# Designing a minibinder against a Saccharibacillus Imm8 family immunity protein

The target is an Imm8 family immunity protein from Saccharibacillus.

Target sequence: MLKPELQSFTVAQESCGEEADDFLIQIELDIGAESMQGSETFVIDVISPTRLEKTLELNETEFGRGMLITRNYDVSRVRSSIQKRLQTCSGETWAEIASNLSKYFRWEYD

Starting binder sequence: MPLTELEKVKFARFVRKAREALEGGAPEEMLRHKIERISEVFSESDIGERLREAVEIEDVEEAISRLEEIAREVMA

Backbone model:
């Protein structure tokens, strides 16, 4: 059973409002498997409840895939939450791991 | 369907990352997975058939070389 491993964590874009609780921060993640070379890139939006509410005012409904909803942008907490999710995405092959990760993160090949 | 300019850049980037993964020692299974996904993403394009042919190449390095050839033609 291969376990996913976070190889890089990069803030790709930041969209912050005037208030501290109004943010949408796009994170790029390079994820591979433990003891294996190589990775594939996934994206997740770290979004505050205030920003999500504004999105819903415009769109009425929104699917939650690819979102990590958090009250405060705390990089350590965000990274920890992502790593805990990765622990649930093991598989026998890389294709299985990538398929499991795509349930929560947007995959570069989508 | 002809590739847009953005799609050409995206395709070339995926191919470059596949080459980098090969040179970095990624296992054949991950390299094969990347090749297959690249073909799927651009399957409806005017290079789709050539990508499907590249997927059938048994030697992963040769398959990636074929993708690089296509990328050079597309970016020319």
């Amino acid at each position: 059973m291969l376990k996913p491993e976070l190889q890089s964590f990069t803030v790709a874009q930041e969209s912050c409002g005037e208030e501290a609780d109004d943010f949408l921060i796009q994170i790029e993640l390079d994820i591979g498997a433990e003891s294996m070379q190589g990775s594939e890139t996934f994206v997740i939006d770290v979004i505050s409840p205030t920003r999500l509410e504004k999105t819903l005012e415009l769109n009425e409904t929104e699917f939650g895939r690819g979102m990590l909803i958090t009250r405060n942008y705390d990089v350590s907490r965000v990274r920890s939450s992502i790593q805990k999710r990765l622990q649930t995405c093991s598989g026998e092959t890389w294709a299985e791991i990538a398929s499991n990760l795509s349930k929560y993160f947007r995959w570069e090949y989508d | 369907m002809p590739l847009t300019e953005l799609e050409k850049v995206k395709f070339a980037r995926f191919v470059r990352k596949a080459r980098e993964a090969l040179e970095g020692g990624a296992p054949e299974e991950m390299l094969r997975h990347k090749i297959e996904r690249i073909s799927e993403v651009f399957s409806e394009s005017d290079i789709g058939e050539r990508l499907r042919e590249a997927v059938e190449i048994e030697d992963v390095e040769e398959a990636i070389s074929r993708l690089e050839e296509i990328a050079r033609e597309v970016m020319a």

All structures and outcomes here are computed predictions, and none has been tested in an experiment.

## Step 1: p.Glu29Tyr/p.His33Ser

The pair p.Glu29Tyr/p.His33Ser is predicted to be strongly unfavorable for binding. In the binder's second helix, Glu29 hydrogen-bonds to the backbone of target Trp94, while His33 bonds to target Glu40 and rests against Trp94, Ala95 and Trp107. Tyr29 bonds to the target's Gln37 backbone instead, and little Ser33 only grazes Trp94 and Ala95. Binder Lys17 also loses its polar contacts. Either substitution could be responsible.

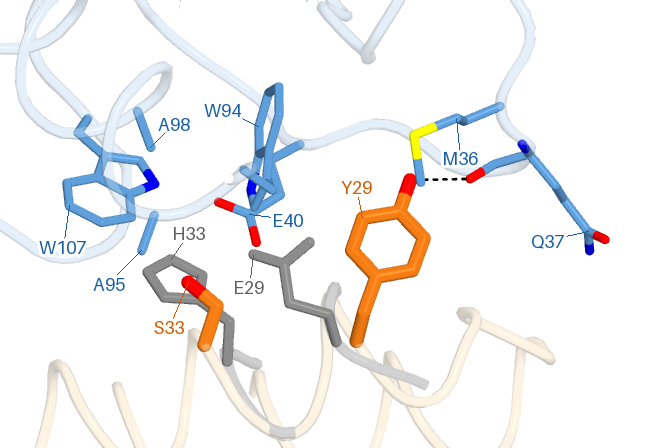
The p.Glu29Tyr/p.His33Ser pair near target Met36, Gln37, Glu40, Trp94 and Trp107, with old side chains gray, new ones orange and target residues blue. The close-ups each come from a single predicted structure, whose polar contacts are dashed; the text goes by what most predictions agree on, which may be fewer bonds.

## Step 2: p.Pro27Leu/p.Glu29Asp

With the running best, still the starting design, as the baseline, p.Pro27Leu/p.Glu29Asp sharply lowers predicted affinity. In the binder's loop, Leu27 touches target Met36 just as proline does. Asp29 keeps the hydrogen bond to target Trp94 but, one carbon shorter than glutamate, no longer lies against Thr93 and Trp94. That lost contact may matter, though the two substitutions are not separated.

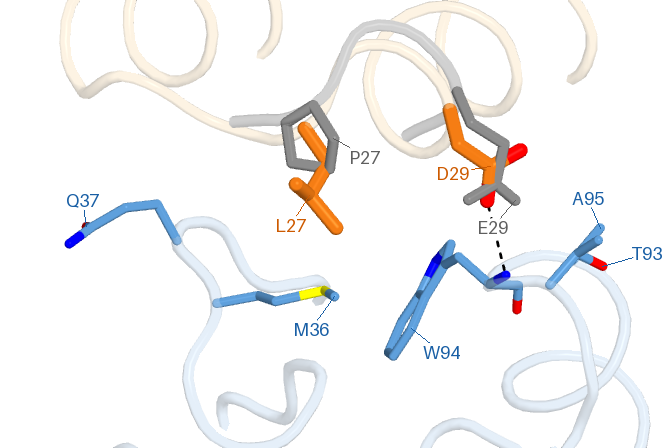
The p.Pro27Leu/p.Glu29Asp pair beside target Met36, Thr93 and Trp94.

## Step 3: p.Lys34Glu

With p.Lys34Glu in place, the binder is expected to fall far short of the running best. Lys34, on the binder's second helix, hydrogen-bonds to the backbone of target Ser39 and lies along Glu40. The variant cannot be placed reliably on the target. Glutamate cannot donate that bond and brings a negative charge to an acidic neighbor, both plausible costs.

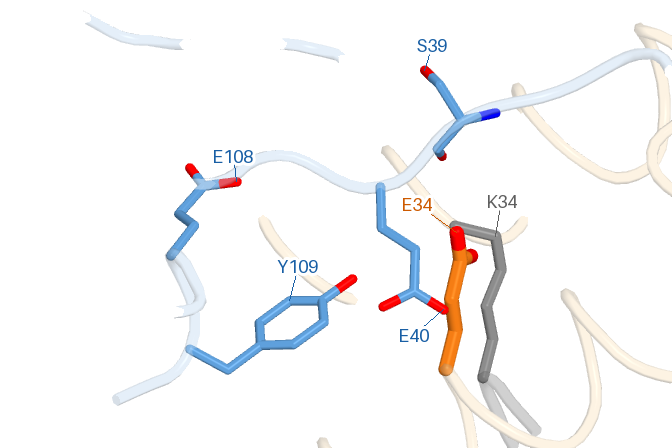
The p.Lys34Glu substitution with target Ser39, Glu40, Glu108 and Tyr109.

## Step 4: p.Phe14Leu

The substitution p.Phe14Leu is predicted to be favorable for binding. From the binder's first helix, both side chains sit against target Glu108 and Tyr109. The gain appears one turn away, where binder Lys10 now hydrogen-bonds to the backbone of target Glu108. Leucine may let the helix settle more closely while preserving a hydrophobic contact. This design becomes the running best.

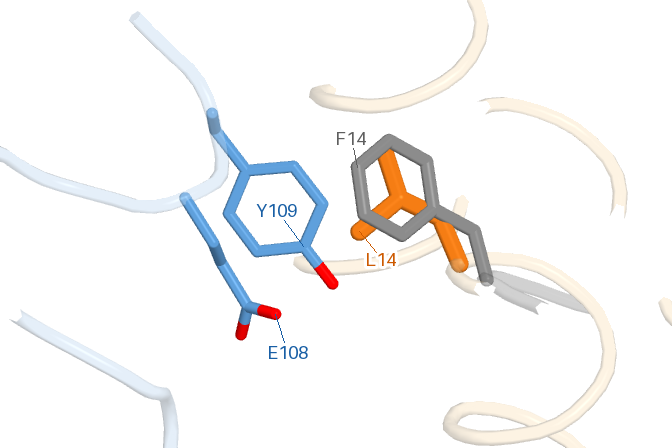
The p.Phe14Leu substitution next to target Glu108 and Tyr109.

## Step 5: p.Gly24Leu

Measured against the running best's computed value, p.Gly24Leu leaves predicted affinity near baseline. At the end of the binder's first helix, glycine and leucine alike only brush target Gln37, so the added hydrophobic surface seems to have little to cover. The running best keeps Gly24.

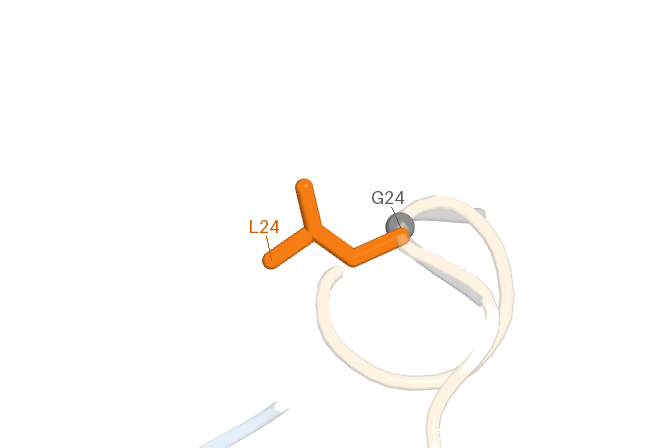
The p.Gly24Leu substitution, with no target residue near enough to be drawn.

## Step 6: p.Leu14Tyr

Carrying p.Leu14Tyr, the modelled binder badly underperforms the running best. Tyr14 still meets target Tyr109 but loses leucine's contact with Glu108, and binder Lys10 loses its bond to that residue's backbone. Phenylalanine also goes without the Lys10 bond, suggesting that an aromatic ring fits less well here, with tyrosine's hydroxyl perhaps adding to the cost. Leu14 stays.

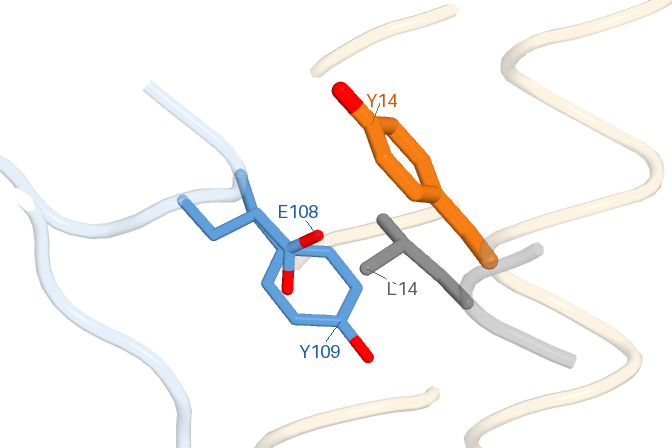
The p.Leu14Tyr substitution next to target Glu108 and Tyr109.

## Step 7: p.His33Gln

In the model, p.His33Gln is highly unfavorable for binding. Binder His33 does two jobs, hydrogen-bonding to target Glu40 while its ring nestles among Trp94, Ala95 and Trp107. With glutamine, the binder's position becomes uncertain. Glutamine can form hydrogen bonds too, so the site probably depends on the ring's flat shape and precisely placed nitrogens.

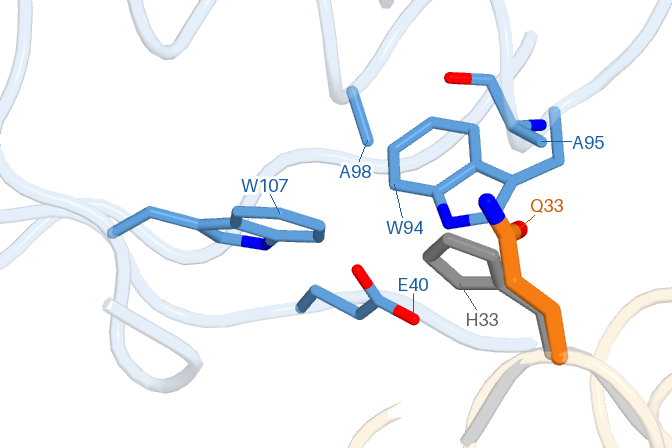
The p.His33Gln variant laid onto the earlier design's pose, with target Glu40, Trp94, Ala95 and Trp107.

## Step 8: p.Lys34Arg

Relative to the running best, p.Lys34Arg greatly reduces predicted affinity. By now binder Lys34 bonds to the target's Ser39 backbone, forms a salt bridge with Glu40 and touches Tyr109. Arginine retains the positive charge, yet no dependable binding arrangement emerges. Charge alone therefore seems insufficient, and the broad guanidinium group may not fit where lysine's compact amine does.

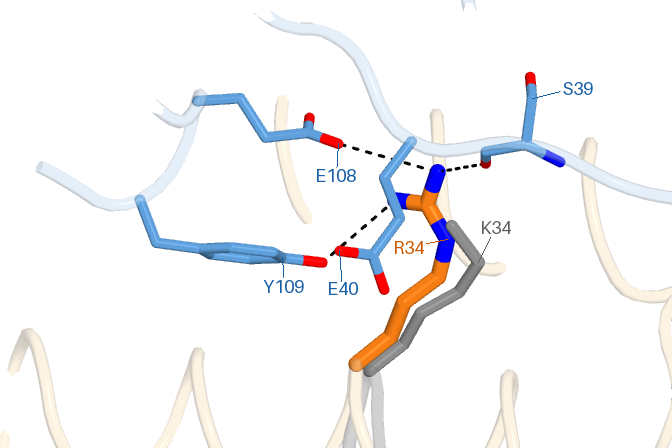
The p.Lys34Arg substitution with target Ser39, Glu40, Glu108 and Tyr109.

## Step 9: p.Lys17Ser

With p.Lys17Ser, the binder is predicted to trail the running best by a wide margin. Lys17 reaches from the binder's first helix to hydrogen-bond with target Thr41 and form a salt bridge with Glu108. Short, uncharged serine does neither and hardly reaches Glu108, and binder Lys10 loses its bond to the Glu108 backbone too. Reach and positive charge both probably count here.

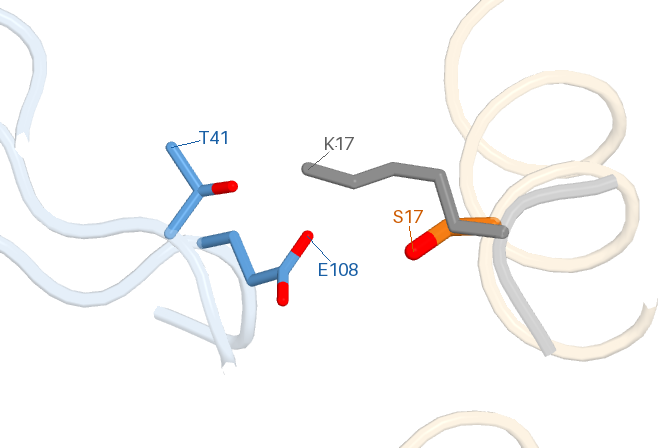
The p.Lys17Ser substitution facing target Thr41 and Glu108.

## Step 10: p.Lys10Arg/p.Arg37Met

Together, p.Lys10Arg/p.Arg37Met are predicted to favor binding. Binder Arg10 hydrogen-bonds to the backbones of target Glu108 and Asp110, as lysine does. On the second helix, Met37 keeps arginine's contacts with target Trp107 and Tyr109 but gives up a bond to the Tyr109 backbone. Binder Lys34 also loses its salt bridge.

Flexible, nonpolar methionine may suit those aromatic neighbors, but the contacts do not explain the gain or assign it to either substitution. Both join the running best.

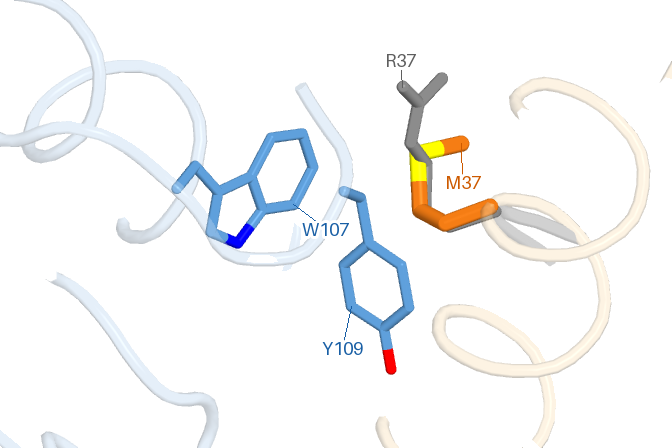
The p.Arg37Met substitution against target Trp107 and Tyr109.

## Step 11: p.Arg10Met/p.Leu14Asn

Against the new baseline, p.Arg10Met/p.Leu14Asn steeply lowers predicted affinity. Binder Met10 touches target Tyr109 but cannot make arginine's bonds to the Glu108 and Asp110 backbones. Polar Asn14 only skims the surface that leucine covers, and binder Lys34 loses contact with target Tyr109. A hydrogen-bond donor and a hydrophobic contact vanish together, so their separate costs are unknown.

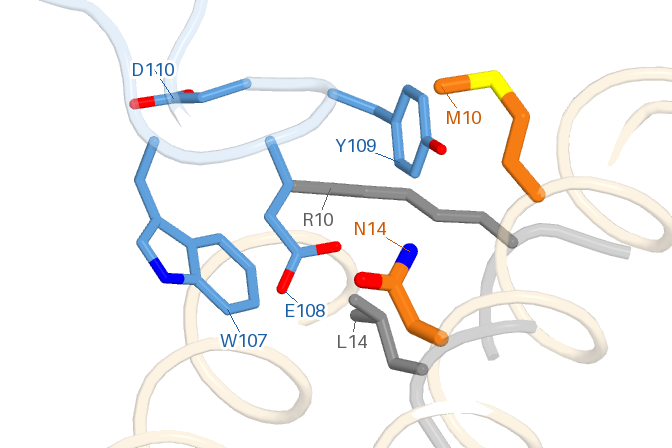
The p.Arg10Met/p.Leu14Asn pair near target Trp107, Glu108, Tyr109 and Asp110.

## Step 12: p.Arg10Lys/p.Lys34Asn

With p.Arg10Lys/p.Lys34Asn in place, the binder is expected to do far worse than the running best. The model no longer settles on how it docks. Lys10 makes the same backbone bonds as arginine in an earlier design, so suspicion falls mainly on binder position 34. Asparagine is uncharged and probably too short to reproduce lysine's contacts with target Ser39, Glu40 and Tyr109.

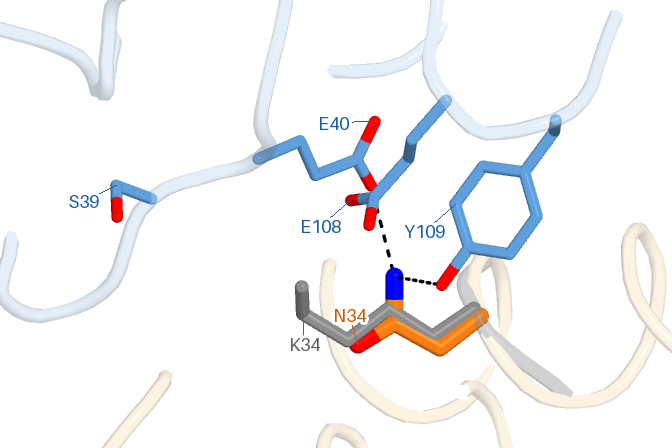
The p.Lys34Asn substitution with target Ser39, Glu40, Glu108 and Tyr109.

## Step 13: p.Arg13Asn

The substitution p.Arg13Asn is predicted to be roughly neutral for binding. Although it sits on the binder's first helix beside Leu14, neither arginine nor asparagine makes a lasting contact with the target, which likely explains the indifference. Arg13 is retained.

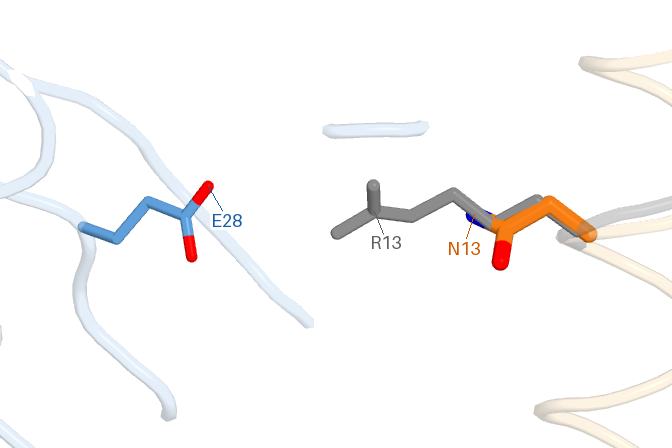
The p.Arg13Asn substitution with target Glu28.

## Step 14: p.Glu29Leu/p.His33Tyr

Compared with the running best, p.Glu29Leu/p.His33Tyr cuts predicted affinity severely. The binder has no well-defined position on the target. Its Leu29 side chain cannot make glutamate's bond to the target's Trp94 backbone, while Tyr33 may be too large for the site between target Glu40, Trp94 and Trp107. The pair does not show whether some other ring could replace histidine.

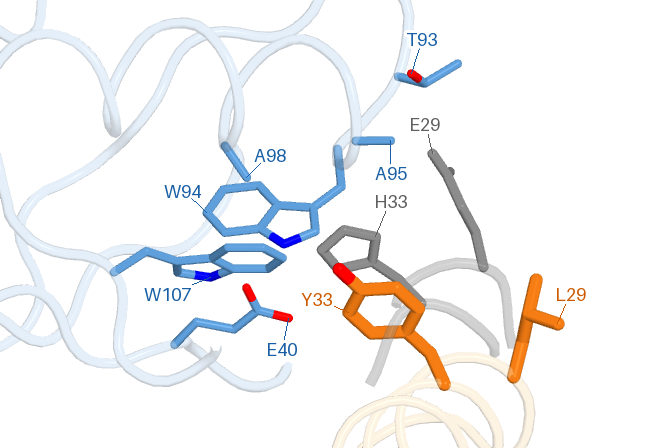
The p.Glu29Leu/p.His33Tyr pair among target Glu40, Thr93, Trp94 and Trp107.

## Step 15: p.Glu29Lys/p.Lys34Arg

Given p.Glu29Lys/p.Lys34Arg, the modelled binder lags far behind the running best. Again its placement is unreliable. Binder Lys29 puts a hydrogen-bond donor where an acceptor meets the target's Trp94 backbone. However, Arg34 alone is enough to unsettle the complex in step 8, so this result says little about position 29.

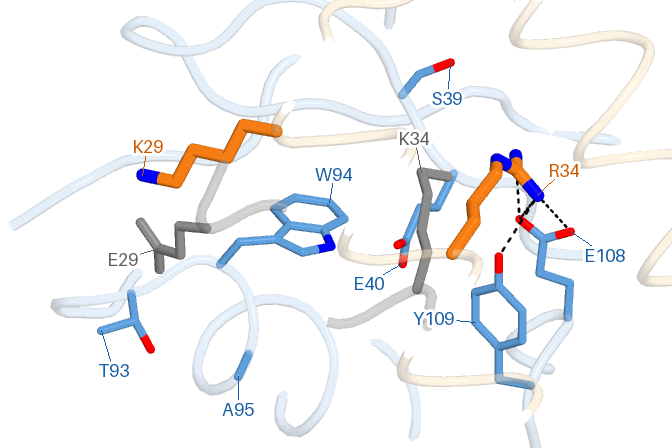
The p.Glu29Lys/p.Lys34Arg pair with target Ser39, Glu40, Thr93 and Trp94.

## Step 16: p.Met37Leu

The model finds p.Met37Leu strongly unfavorable for binding. Binder Leu37 still contacts target Trp107 and Tyr109. Elsewhere, binder Lys34 regains its salt bridge with target Glu40, while binder Glu29 no longer lies against target Trp94. These shifts hardly explain so large a drop. Methionine and arginine are both long and unbranched near the backbone, so leucine's branching may sit awkwardly.

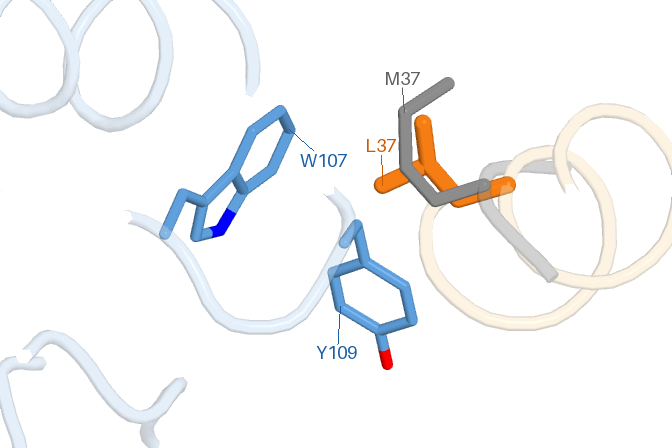
The p.Met37Leu substitution against target Trp107 and Tyr109.

## Step 17: p.Glu29Tyr

With the running best as the baseline, p.Glu29Tyr greatly lowers predicted affinity. Binder Tyr29 rests against target Met36 and Trp94 but loses both the Thr93 contact and the bond to the Trp94 backbone, and binder Pro27 shifts from target Met36 to Gln37. Tested alone this time, the aromatic ring apparently cannot make up for glutamate's hydrogen bond and fit.

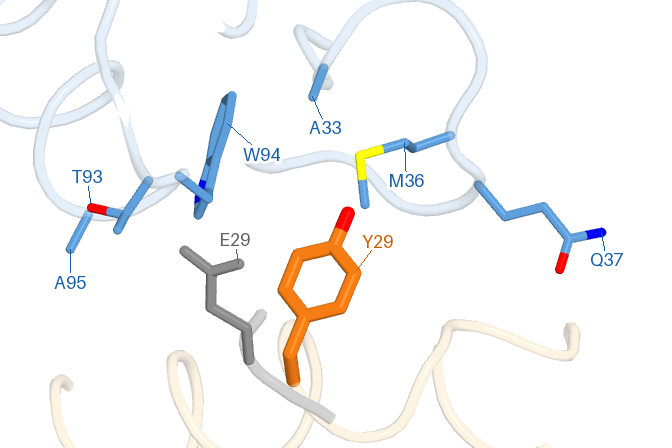
The p.Glu29Tyr substitution near target Met36, Gln37, Thr93 and Trp94.

## Step 18: p.Pro27Ser

With p.Pro27Ser in place, the binder is predicted to outbind the running best. Its loop trades proline's contact with target Met36 for a backbone-to-backbone hydrogen bond with Gln37. Binder Glu29 exchanges target Thr93 for Met36, and binder Met30 adds a contact with target Glu40.

Removing proline frees a backbone NH, but leucine has one too and makes no such bond in step 2, albeit alongside Asp29. Serine's small size may therefore help as well. Ser27 is carried forward.

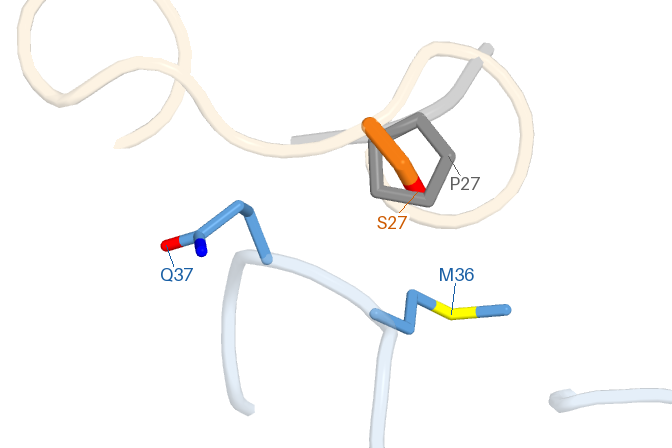
The p.Pro27Ser substitution beside target Met36 and Gln37.

## Step 19: p.Lys34Phe

The substitution p.Lys34Phe is predicted to be very unfavorable for binding. Binder Phe34 lies against target Glu40 and Trp107 but loses the Ser39 backbone bond and the Tyr109 contact. Binder Arg10 also loses both its backbone bonds, despite some new contacts around the loop. A hydrophobic ring seems a poor replacement for lysine's well-placed amine, and Lys34 stays.

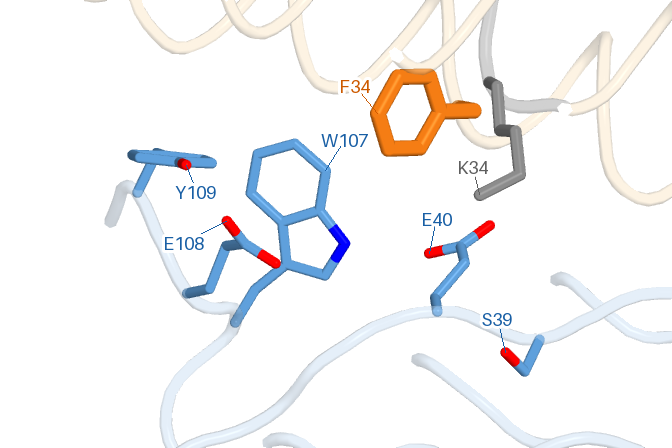
The p.Lys34Phe substitution with target Ser39, Glu40, Trp107 and Tyr109.

## The final design

The best design is the one from step 18, carrying p.Lys10Arg/p.Phe14Leu/p.Pro27Ser/p.Arg37Met. It is predicted to bind far better than the starting design, with a confidently modelled interface.

Final binder sequence: MPLTELEKVRFARLVRKAREALEGGASEEMLRHKIEMISEVFSESDIGERLREAVEIEDVEEAISRLEEIAREVMA

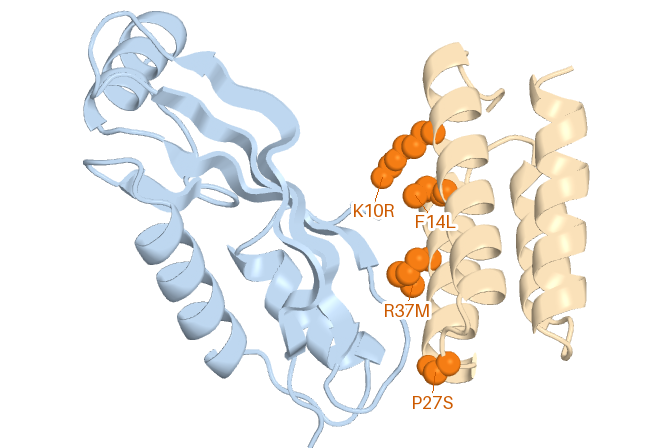
The whole final complex, with the target pale blue, the binder pale orange and the side chains that differ from the start as orange spheres.

## What this target wants from a binder

On the binder's second helix, the predictions favor three closely fitted polar residues: Glu29 accepting a hydrogen bond from the target's Trp94 backbone, His33 bonding to target Glu40 between Trp94 and Trp107, and Lys34 reaching the target's Ser39 backbone. Every variant that alters one of them fares far worse. Binder position 37 appears to want a long, flexible side chain such as methionine against target Trp107 and Tyr109. Binder Met30, lying across target Gly38 to Glu40 and Trp94, and Val41, against target Tyr109, also contribute contacts but are untested.

On the first helix, the predictions favor long, positively charged donors at binder positions 10 and 17, facing the target's acidic tail, with a medium-sized aliphatic residue, Leu14, between them. In the loop they favor a small residue, Ser27, whose backbone can pair with target Gln37. Binder positions 13 and 24 each tolerate the one substitution tried.

The predictions argue against aromatic rings at binder positions 14, 29 and 34, a short side chain at 17 and leucine at 37. They also warn against assuming that similar chemistry will do: glutamine for His33 and arginine for Lys34 each carry a large predicted cost.